User: Which surface of the target does this minibinder cover? The target is a DUF306 domain-containing protein from unclassified Acidobacteriota.

Target sequence: MIERLGLLSMLLLAPLVAPARAADVTGTWRVTISRADGTITGKASLKQTGDKVTGWVGPSENDPIPVTGILKGNKLTLKTSPQPGRTVAFDKCDVTVNGDKMVGTIDSDKGKIEFVRSTP

Starting binder: ENYPFSSPRVERGYDEVREGVREYWRRHGRPPPRRLVRRLLLRILPEEDAREAFRVYRFWTRQ

Predicted starting complex, target first:
Amino acid sequence: MIERLGLLSMLLLAPLVAPARAADVTGTWRVTISRADGTITGKASLKQTGDKVTGWVGPSENDPIPVTGILKGNKLTLKTSPQPGRTVAFDKCDVTVNGDKMVGTIDSDKGKIEFVRSTP
Amino acid sequence: ENYPFSSPRVERGYDEVREGVREYWRRHGRPPPRRLVRRLLLRILPEEDAREAFRVYRFWTRQ
Repeated sequence: MIERLGLLSMLLLAPLVAPARAADVTGTWRVTISRADGTITGKASLKQTGDKVTGWVGPSENDPIPVTGILKGNKLTLKTSPQPGRTVAFDKCDVTVNGDKMVGTIDSDKGKIEFVRSTP
Repeated sequence: ENYPFSSPRVERGYDEVREGVREYWRRHGRPPPRRLVRRLLLRILPEEDAREAFRVYRFWTRQ
């Protein structure tokens, strides 16, 4: 029966088994920020070294706002760095990490923030 | 993919104006007024696209 050739799909399962990246926030992310004055989207690029996280958030890689943070278990706190003559969109966010998604809040105006890992 | 912008045209216009903002800053020691940024966007993008790009700029550079 032709359905037996469908078992060749099991041989394709090897490509479906992606390497696990447990509790690693390194990578690029799509960012959605929801505040009382509206919802806006952006990007982030993060690098984790131990429990320390560094990188940037912003609308494009040509307009980065530096961030630093600490990952404790599945809880990530990111802080934006002050820039001369510039007020940033948020001062701090606290998110819970769950694989390719991080969801939480920004603390300056009681907004919400979501990170979804970007496909390269 | 042009996320977070609605099209590659808007993204390119945004990025071009960001280069202008950095050059202005280098030359003058401060960022340009928001009104100037809006004008630059309107010169290189249709009005609807410039409005989108400026909203993104304003959100991410609250002054």

Advisor: It covers several strands and their neighboring loops. On the target, Ile40, Gly42, Val57 and Pro59 form a largely nonpolar patch, bordered by charged residues such as Arg30, Lys43, Asp63 and Arg86. The 63-residue binder meets this surface with its N-terminal loop, helix 1, helix 3 and C-terminal loop. All structures and outcomes here come from computational prediction, with nothing measured in a lab. Each round is compared with the incumbent, the best design so far.

User: What does F5V do in the binder's N-terminal loop?

Advisor: Predicted binding is weaker, so the starting design stays. Phe5 rests against the target's Pro59, and with valine the binder cannot be placed reliably. An aromatic ring stacks well on proline, and valine may be too short to replace it.

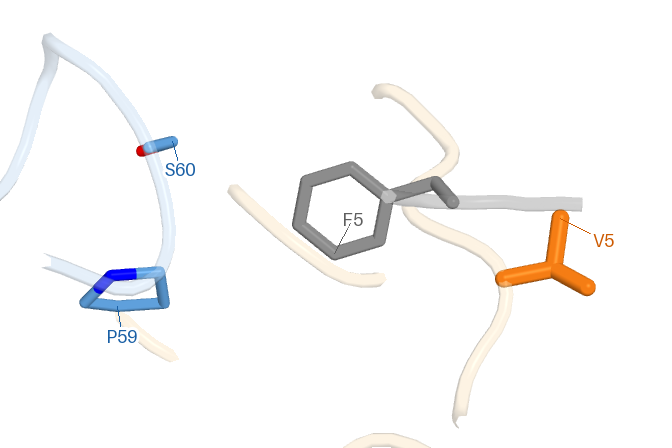
F5V near the target's Pro59 and Ser60, with the old side chain gray, the new one orange and target residues blue. These views use one predicted model apiece and draw its polar contacts as dashes; the text goes by what most predictions agree on, which may be fewer bonds.

User: What about R22W in helix 1 together with F59L in helix 3?

Advisor: Predicted affinity is higher, and both enter the incumbent. Arg22 only grazes the target's Asn62 and Asp63, whereas Trp22 lies against its Arg86. Leu59 keeps phenylalanine's contact with target Ile40 but gives up Ile33 and Arg35. The binder's Trp60 also trades target Ile33 for Ile40 and Thr41. Either substitution could be responsible for the gain.

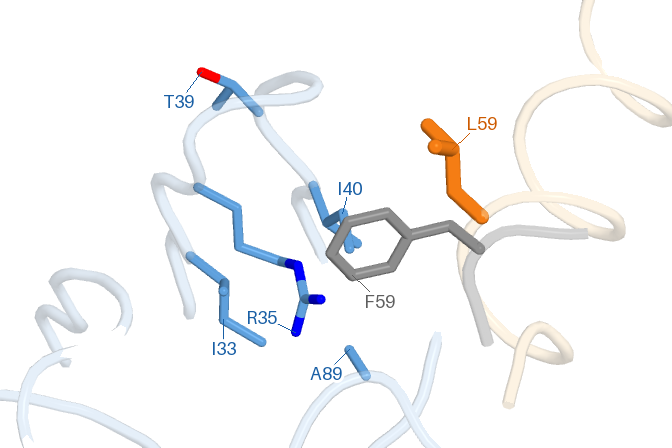
F59L beside the target's Ile33, Arg35 and Ile40.

User: How do Y3F in the N-terminal loop and R18L in helix 1 fare?

Advisor: The pair is predicted to destabilize the complex and is dropped. In the incumbent, Tyr3 sits against the target's Arg30 and Gly42, while Arg18 forms a salt bridge with its Asp63. The variant has no dependable modelled arrangement. Losing the hydroxyl, the charge pair or both may matter.

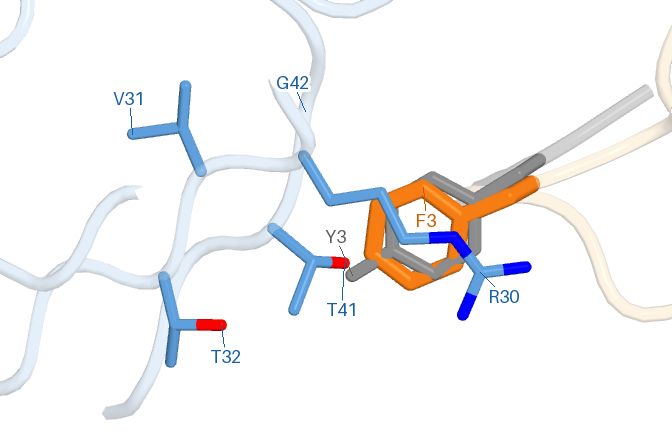
Y3F with the target's Arg30, Thr41 and Gly42.

User: And W25Y, further along helix 1?

Advisor: Predicted binding is stronger, so Tyr25 is kept. Tryptophan contacts the target's Gly85 and Arg86, while tyrosine lies over Pro84 and Gly85. The smaller ring may fit this proline-glycine stretch more comfortably.

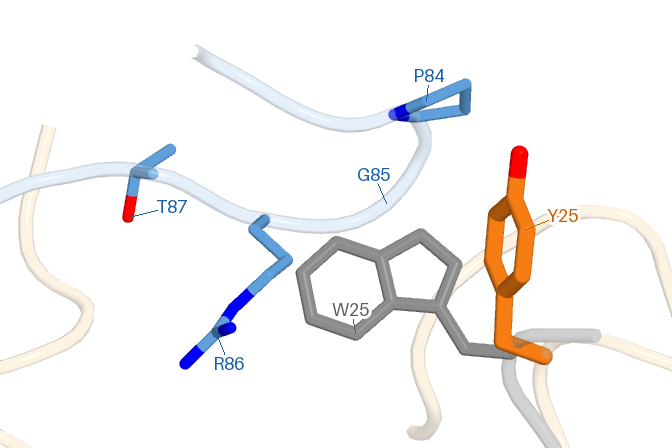
W25Y beside the target loop from Pro84 to Thr87.

User: What happens with Y3S?

Advisor: Predicted affinity is far lower, and Tyr3 stays. Besides covering target Arg30 and Gly42, it hydrogen bonds through its backbone to the target's Lys43. With serine, the binder's position becomes uncertain. A small hydroxyl side chain apparently cannot stand in for the broad ring.

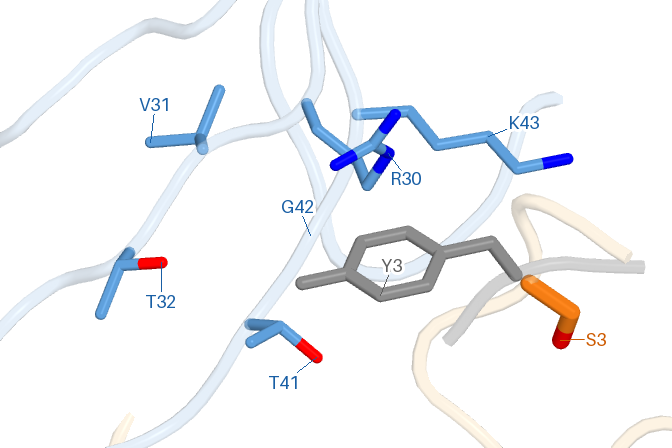
Y3S with the target's Arg30, Gly42 and Lys43.

User: What about its neighbor, with P4F?

Advisor: This is predicted to destabilize the complex greatly, so the incumbent holds. Pro4 nestles against the target's Thr41, Gly42 and Pro59, and no trustworthy placement emerges for the variant. Proline is compact and restricts the backbone, so phenylalanine could both crowd the site and loosen the loop.

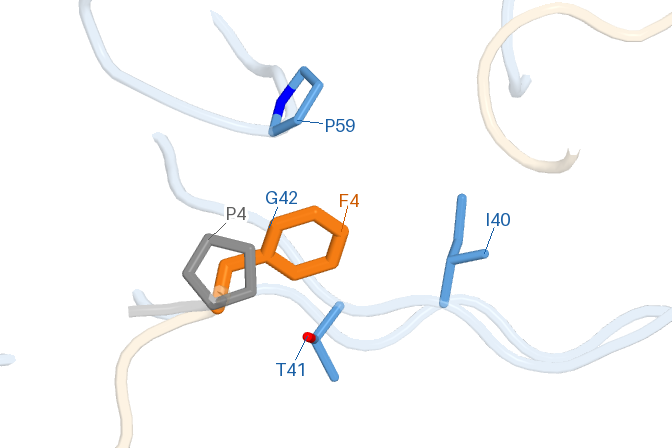
P4F among the target's Thr41, Gly42 and Pro59.

User: How does Y25R do alongside W60Y in helix 3?

Advisor: Predicted binding is much weaker, and neither is kept. Trp60 spans the target's central patch, including Ile40, Val57, Pro59 and Ile65, and hydrogen bonds to the backbone of its Thr41. Tyrosine probably cannot reproduce that fit, but Tyr25 also loses its ring in this round. The variant's geometry is unresolved, and the two effects cannot be separated.

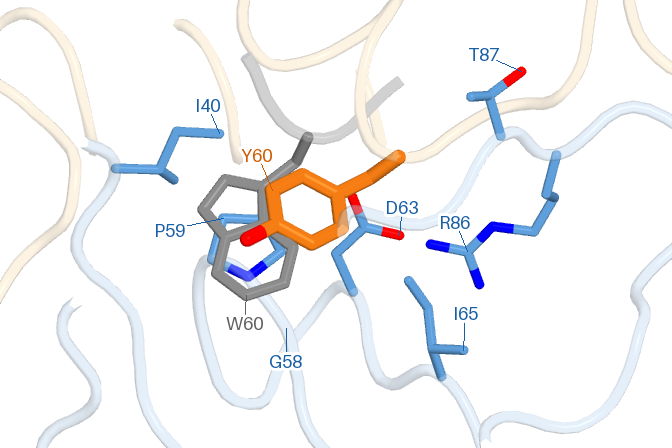
W60Y with the target's Ile40, Pro59 and Ile65.

User: What does W22R, restoring the original residue, do?

Advisor: It is predicted to stabilize the complex and joins the incumbent. By this stage Trp22 only brushes the target's Pro84, whereas Arg22 hydrogen bonds to the backbone of target Asn62. A long hydrogen bond donor seems to suit this spot. That hints that F59L drove the earlier paired gain, although binder position 25 has changed in between.

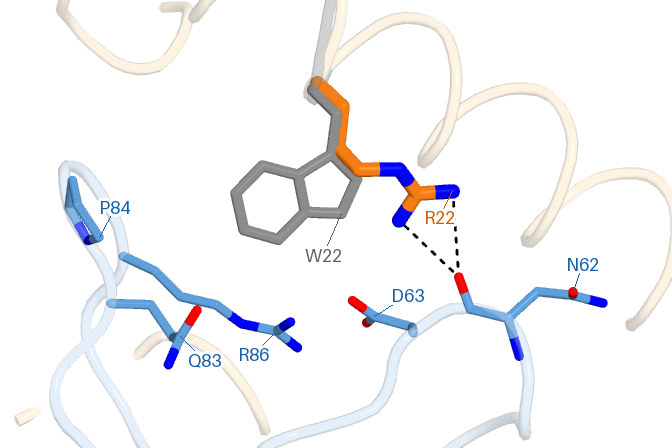
W22R near the target's Asn62, Asp63 and Pro84.

User: And E1R, at the binder's N-terminus?

Advisor: Predicted affinity is much lower, so Glu1 remains. It makes a salt bridge with the target's Arg30 and a backbone hydrogen bond to its Lys43. Arg1 loses both and merely skims Lys43. A positive side chain is probably unwelcome beside these basic residues.

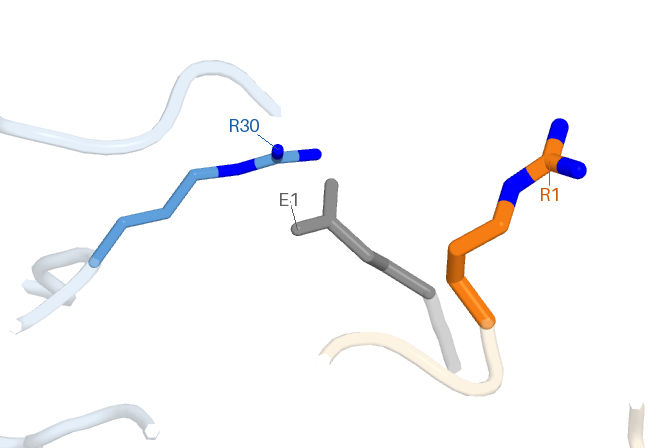
E1R beside the target's Arg30.

User: What about E1D with F5M?

Advisor: Together they make predicted binding far weaker and are discarded. Asp1 keeps the salt bridge to target Arg30 but loses the backbone bond to Lys43, and Met5 hardly reaches the target's Pro59 and Ser60. At the binder's other end, Arg62 loses target Arg35 and Asp37. Preserving the negative charge is not enough in this pair, though either substitution could be at fault.

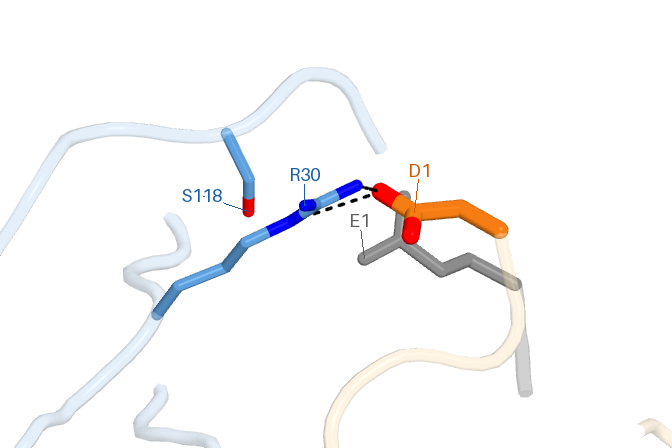
E1D with the target's Arg30 and Ser118.

User: How do E11R and R22P, both in helix 1, turn out?

Advisor: They are predicted to destabilize the complex severely, leaving the incumbent in place. Arg11 loses glutamate's salt bridge to target Lys43, and Pro22 makes no lasting contact in place of the bond to target Asn62. The binder's Glu1 and Tyr3 also release Lys43, though its C-terminal loop gains contacts. Charge reversal and a proline within a helix are both plausible causes.

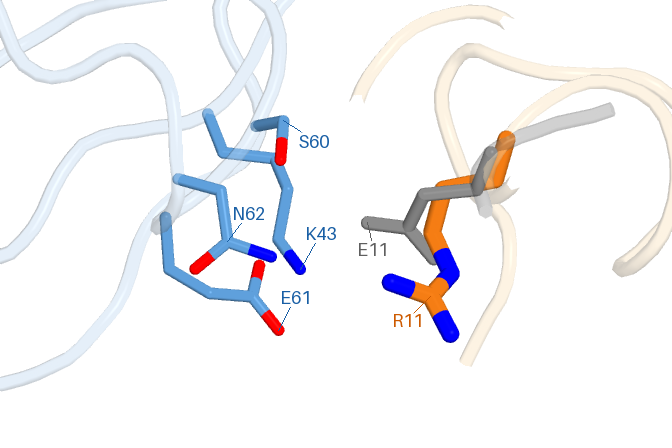
E11R near the target's Lys43, Glu61 and Asn62.

User: What does E1P do?

Advisor: Predicted affinity is lower, and it is not adopted. Pro1 retains the backbone hydrogen bond to the target's Lys43 but cannot form the salt bridge with Arg30. This suggests that glutamate's charge contributes in its own right.

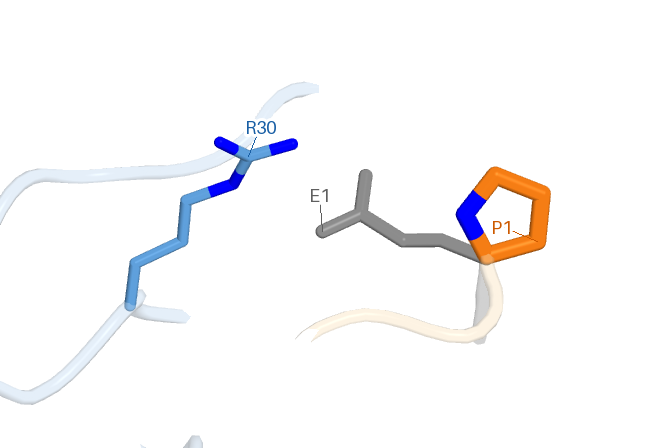
E1P next to the target's Arg30.

User: And E1P combined with E11D?

Advisor: Predicted binding is far weaker, so both glutamates stay. Pro1 now loses the bond to target Lys43 and only grazes Arg30, while Asp11 has no consistent partner. Since E1P alone costs less, shortening Glu11 probably adds to the damage, perhaps because aspartate cannot reach Lys43.

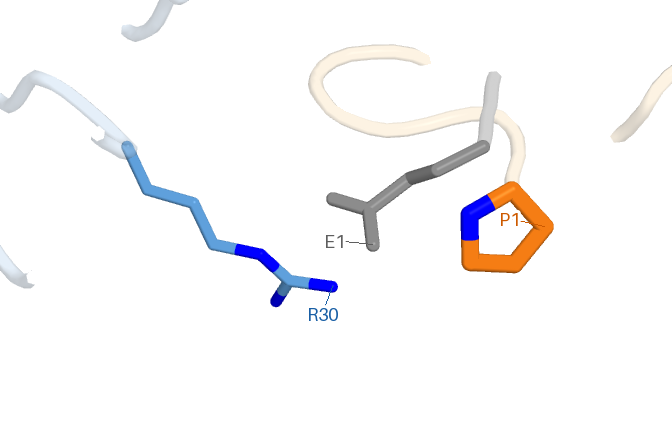
E1P, from the round paired with E11D, beside the target's Arg30.

User: What happens with R22M?

Advisor: Predicted affinity is much lower, and Arg22 is retained. Methionine loses the hydrogen bond to the backbone of target Asn62 and makes only glancing contact with Pro84. Length alone seems insufficient without arginine's charged, hydrogen bonding tip.

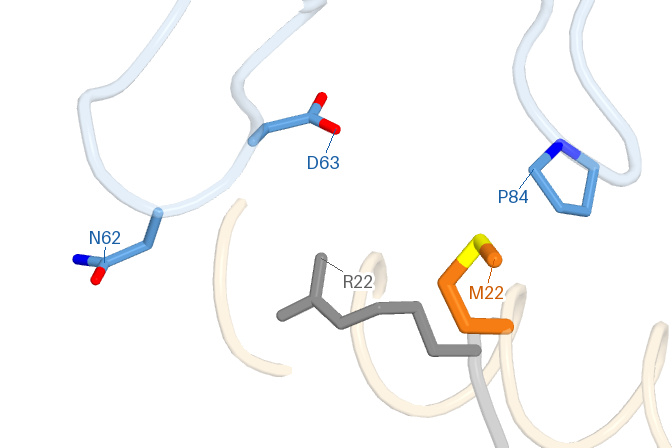
R22M with the target's Asn62, Asp63 and Pro84.

User: How about Y3L with R18E?

Advisor: This combination is predicted to destabilize the complex strongly and is set aside. The variant cannot be positioned with confidence, so its contacts are unknown. Leucine removes the ring lying against target Arg30 and Gly42, and Glu18 would bring a negative charge toward target Asp63, the former salt bridge partner. Both could hurt.

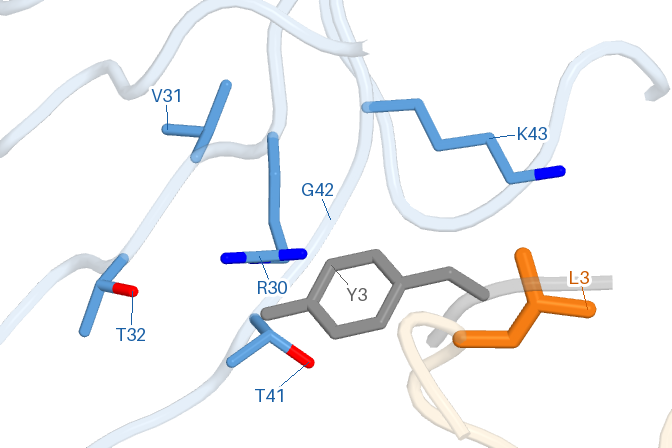
Y3L near the target's Arg30, Gly42 and Lys43.

User: What does D15E do in helix 1?

Advisor: Predicted binding is weaker, so Asp15 stays. Both side chains hydrogen bond to the target's Ser60 and Asn62, and the binder's Arg62 even gains a backbone bond to target Thr87. The contacts do not explain this loss.

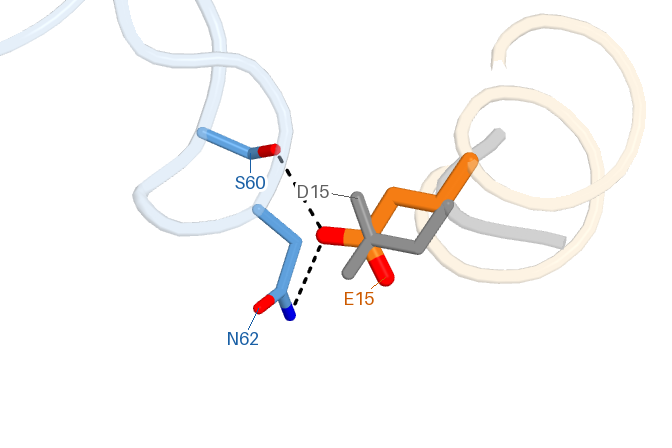
D15E beside the target's Ser60 and Asn62.

User: What about L59N with T61N, where helix 3 meets the C-terminal loop?

Advisor: Predicted affinity is far higher, and this becomes the incumbent. Asn59 contacts target Ile40, as leucine does. Thr61 scarcely meets target Thr87, whereas Asn61 lies against the target's Arg86 and hydrogen bonds to it. New hydrogen bonds also link binder Glu11 to target Ser60, the Trp60 backbone to target Arg86, and the backbones of binder Arg62 and target Thr87. Closer attachment to that target loop may explain the gain, but neither substitution is tested alone.

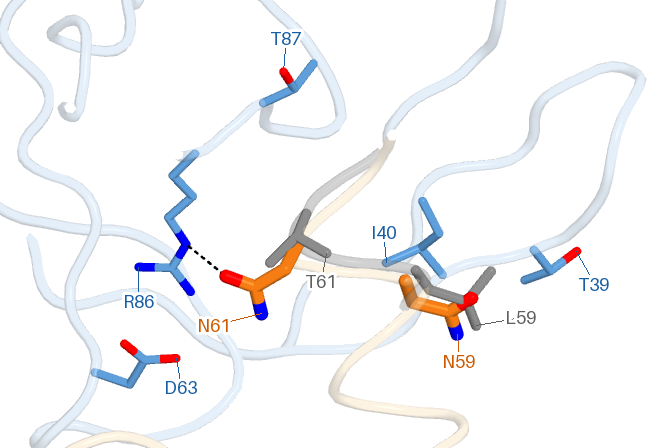
L59N and T61N with the target's Ile40, Arg86 and Thr87.

User: How do Y3Q and N61S fare?

Advisor: Predicted binding is much weaker, and the incumbent stands. Gln3 only brushes the target's Arg30 and Thr41, and Ser61 loses the hydrogen bond to its Arg86. Backbone bonds from binder Glu1 and Tyr3 to target Lys43, and from binder Arg62 to target Thr87, also disappear. Both ends of the binder seem to loosen, so neither substitution can take all the blame.

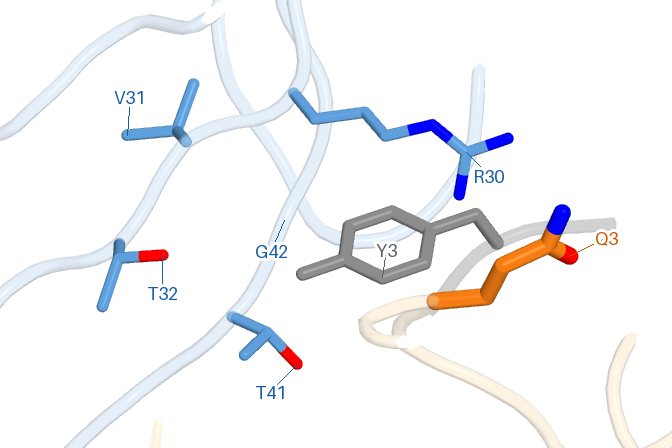
Y3Q beside the target's Arg30, Thr41 and Gly42.

User: Which design is best overall?

Advisor: It is the one carrying W25Y, F59N and T61N, with position 22 back at arginine. Its predicted binding is far stronger than the starting design's, and its interface is modelled with confidence.

Final binder: ENYPFSSPRVERGYDEVREGVREYYRRHGRPPPRRLVRRLLLRILPEEDAREAFRVYRNWNRQ

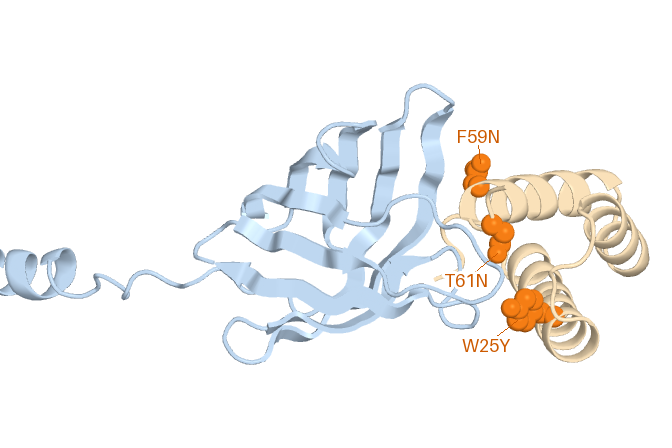
The final complex, with the target pale blue, the binder pale orange and the side chains that differ from the start as orange spheres.

User: What does this target want from a binder?

Advisor: The predictions favor rings over the central patch and its edges: the binder's Tyr3, a compact Pro4, Phe5 against target Pro59, and Tyr25 against target Pro84 and Gly85. Trp60 fills the middle, though its replacement is only tested in a pair.

Around these, they favor polar side chains of matching charge and reach. Binder Glu1 and Glu11 pair with target Arg30 and Lys43 respectively, and binder Asp15 bonds to target Ser60 and Asn62. In the final design, binder Arg18 and Arg22 both form salt bridges with target Asp63. Near the C-terminus, asparagines at 59 and 61 are favored together, with Asn61 engaging target Arg86 and binder Arg62 holding target Asp37 and Thr87.

The predictions argue against removing the aromatic rings at binder positions 3 and 5, adding bulk at 4, lengthening Asp15 or making position 22 nonpolar. They also disfavor reversing the charge at 1 and, on evidence from paired substitutions, at 11 and 18. Even a swap between aspartate and glutamate can lower predicted affinity, so side chain length deserves attention alongside charge.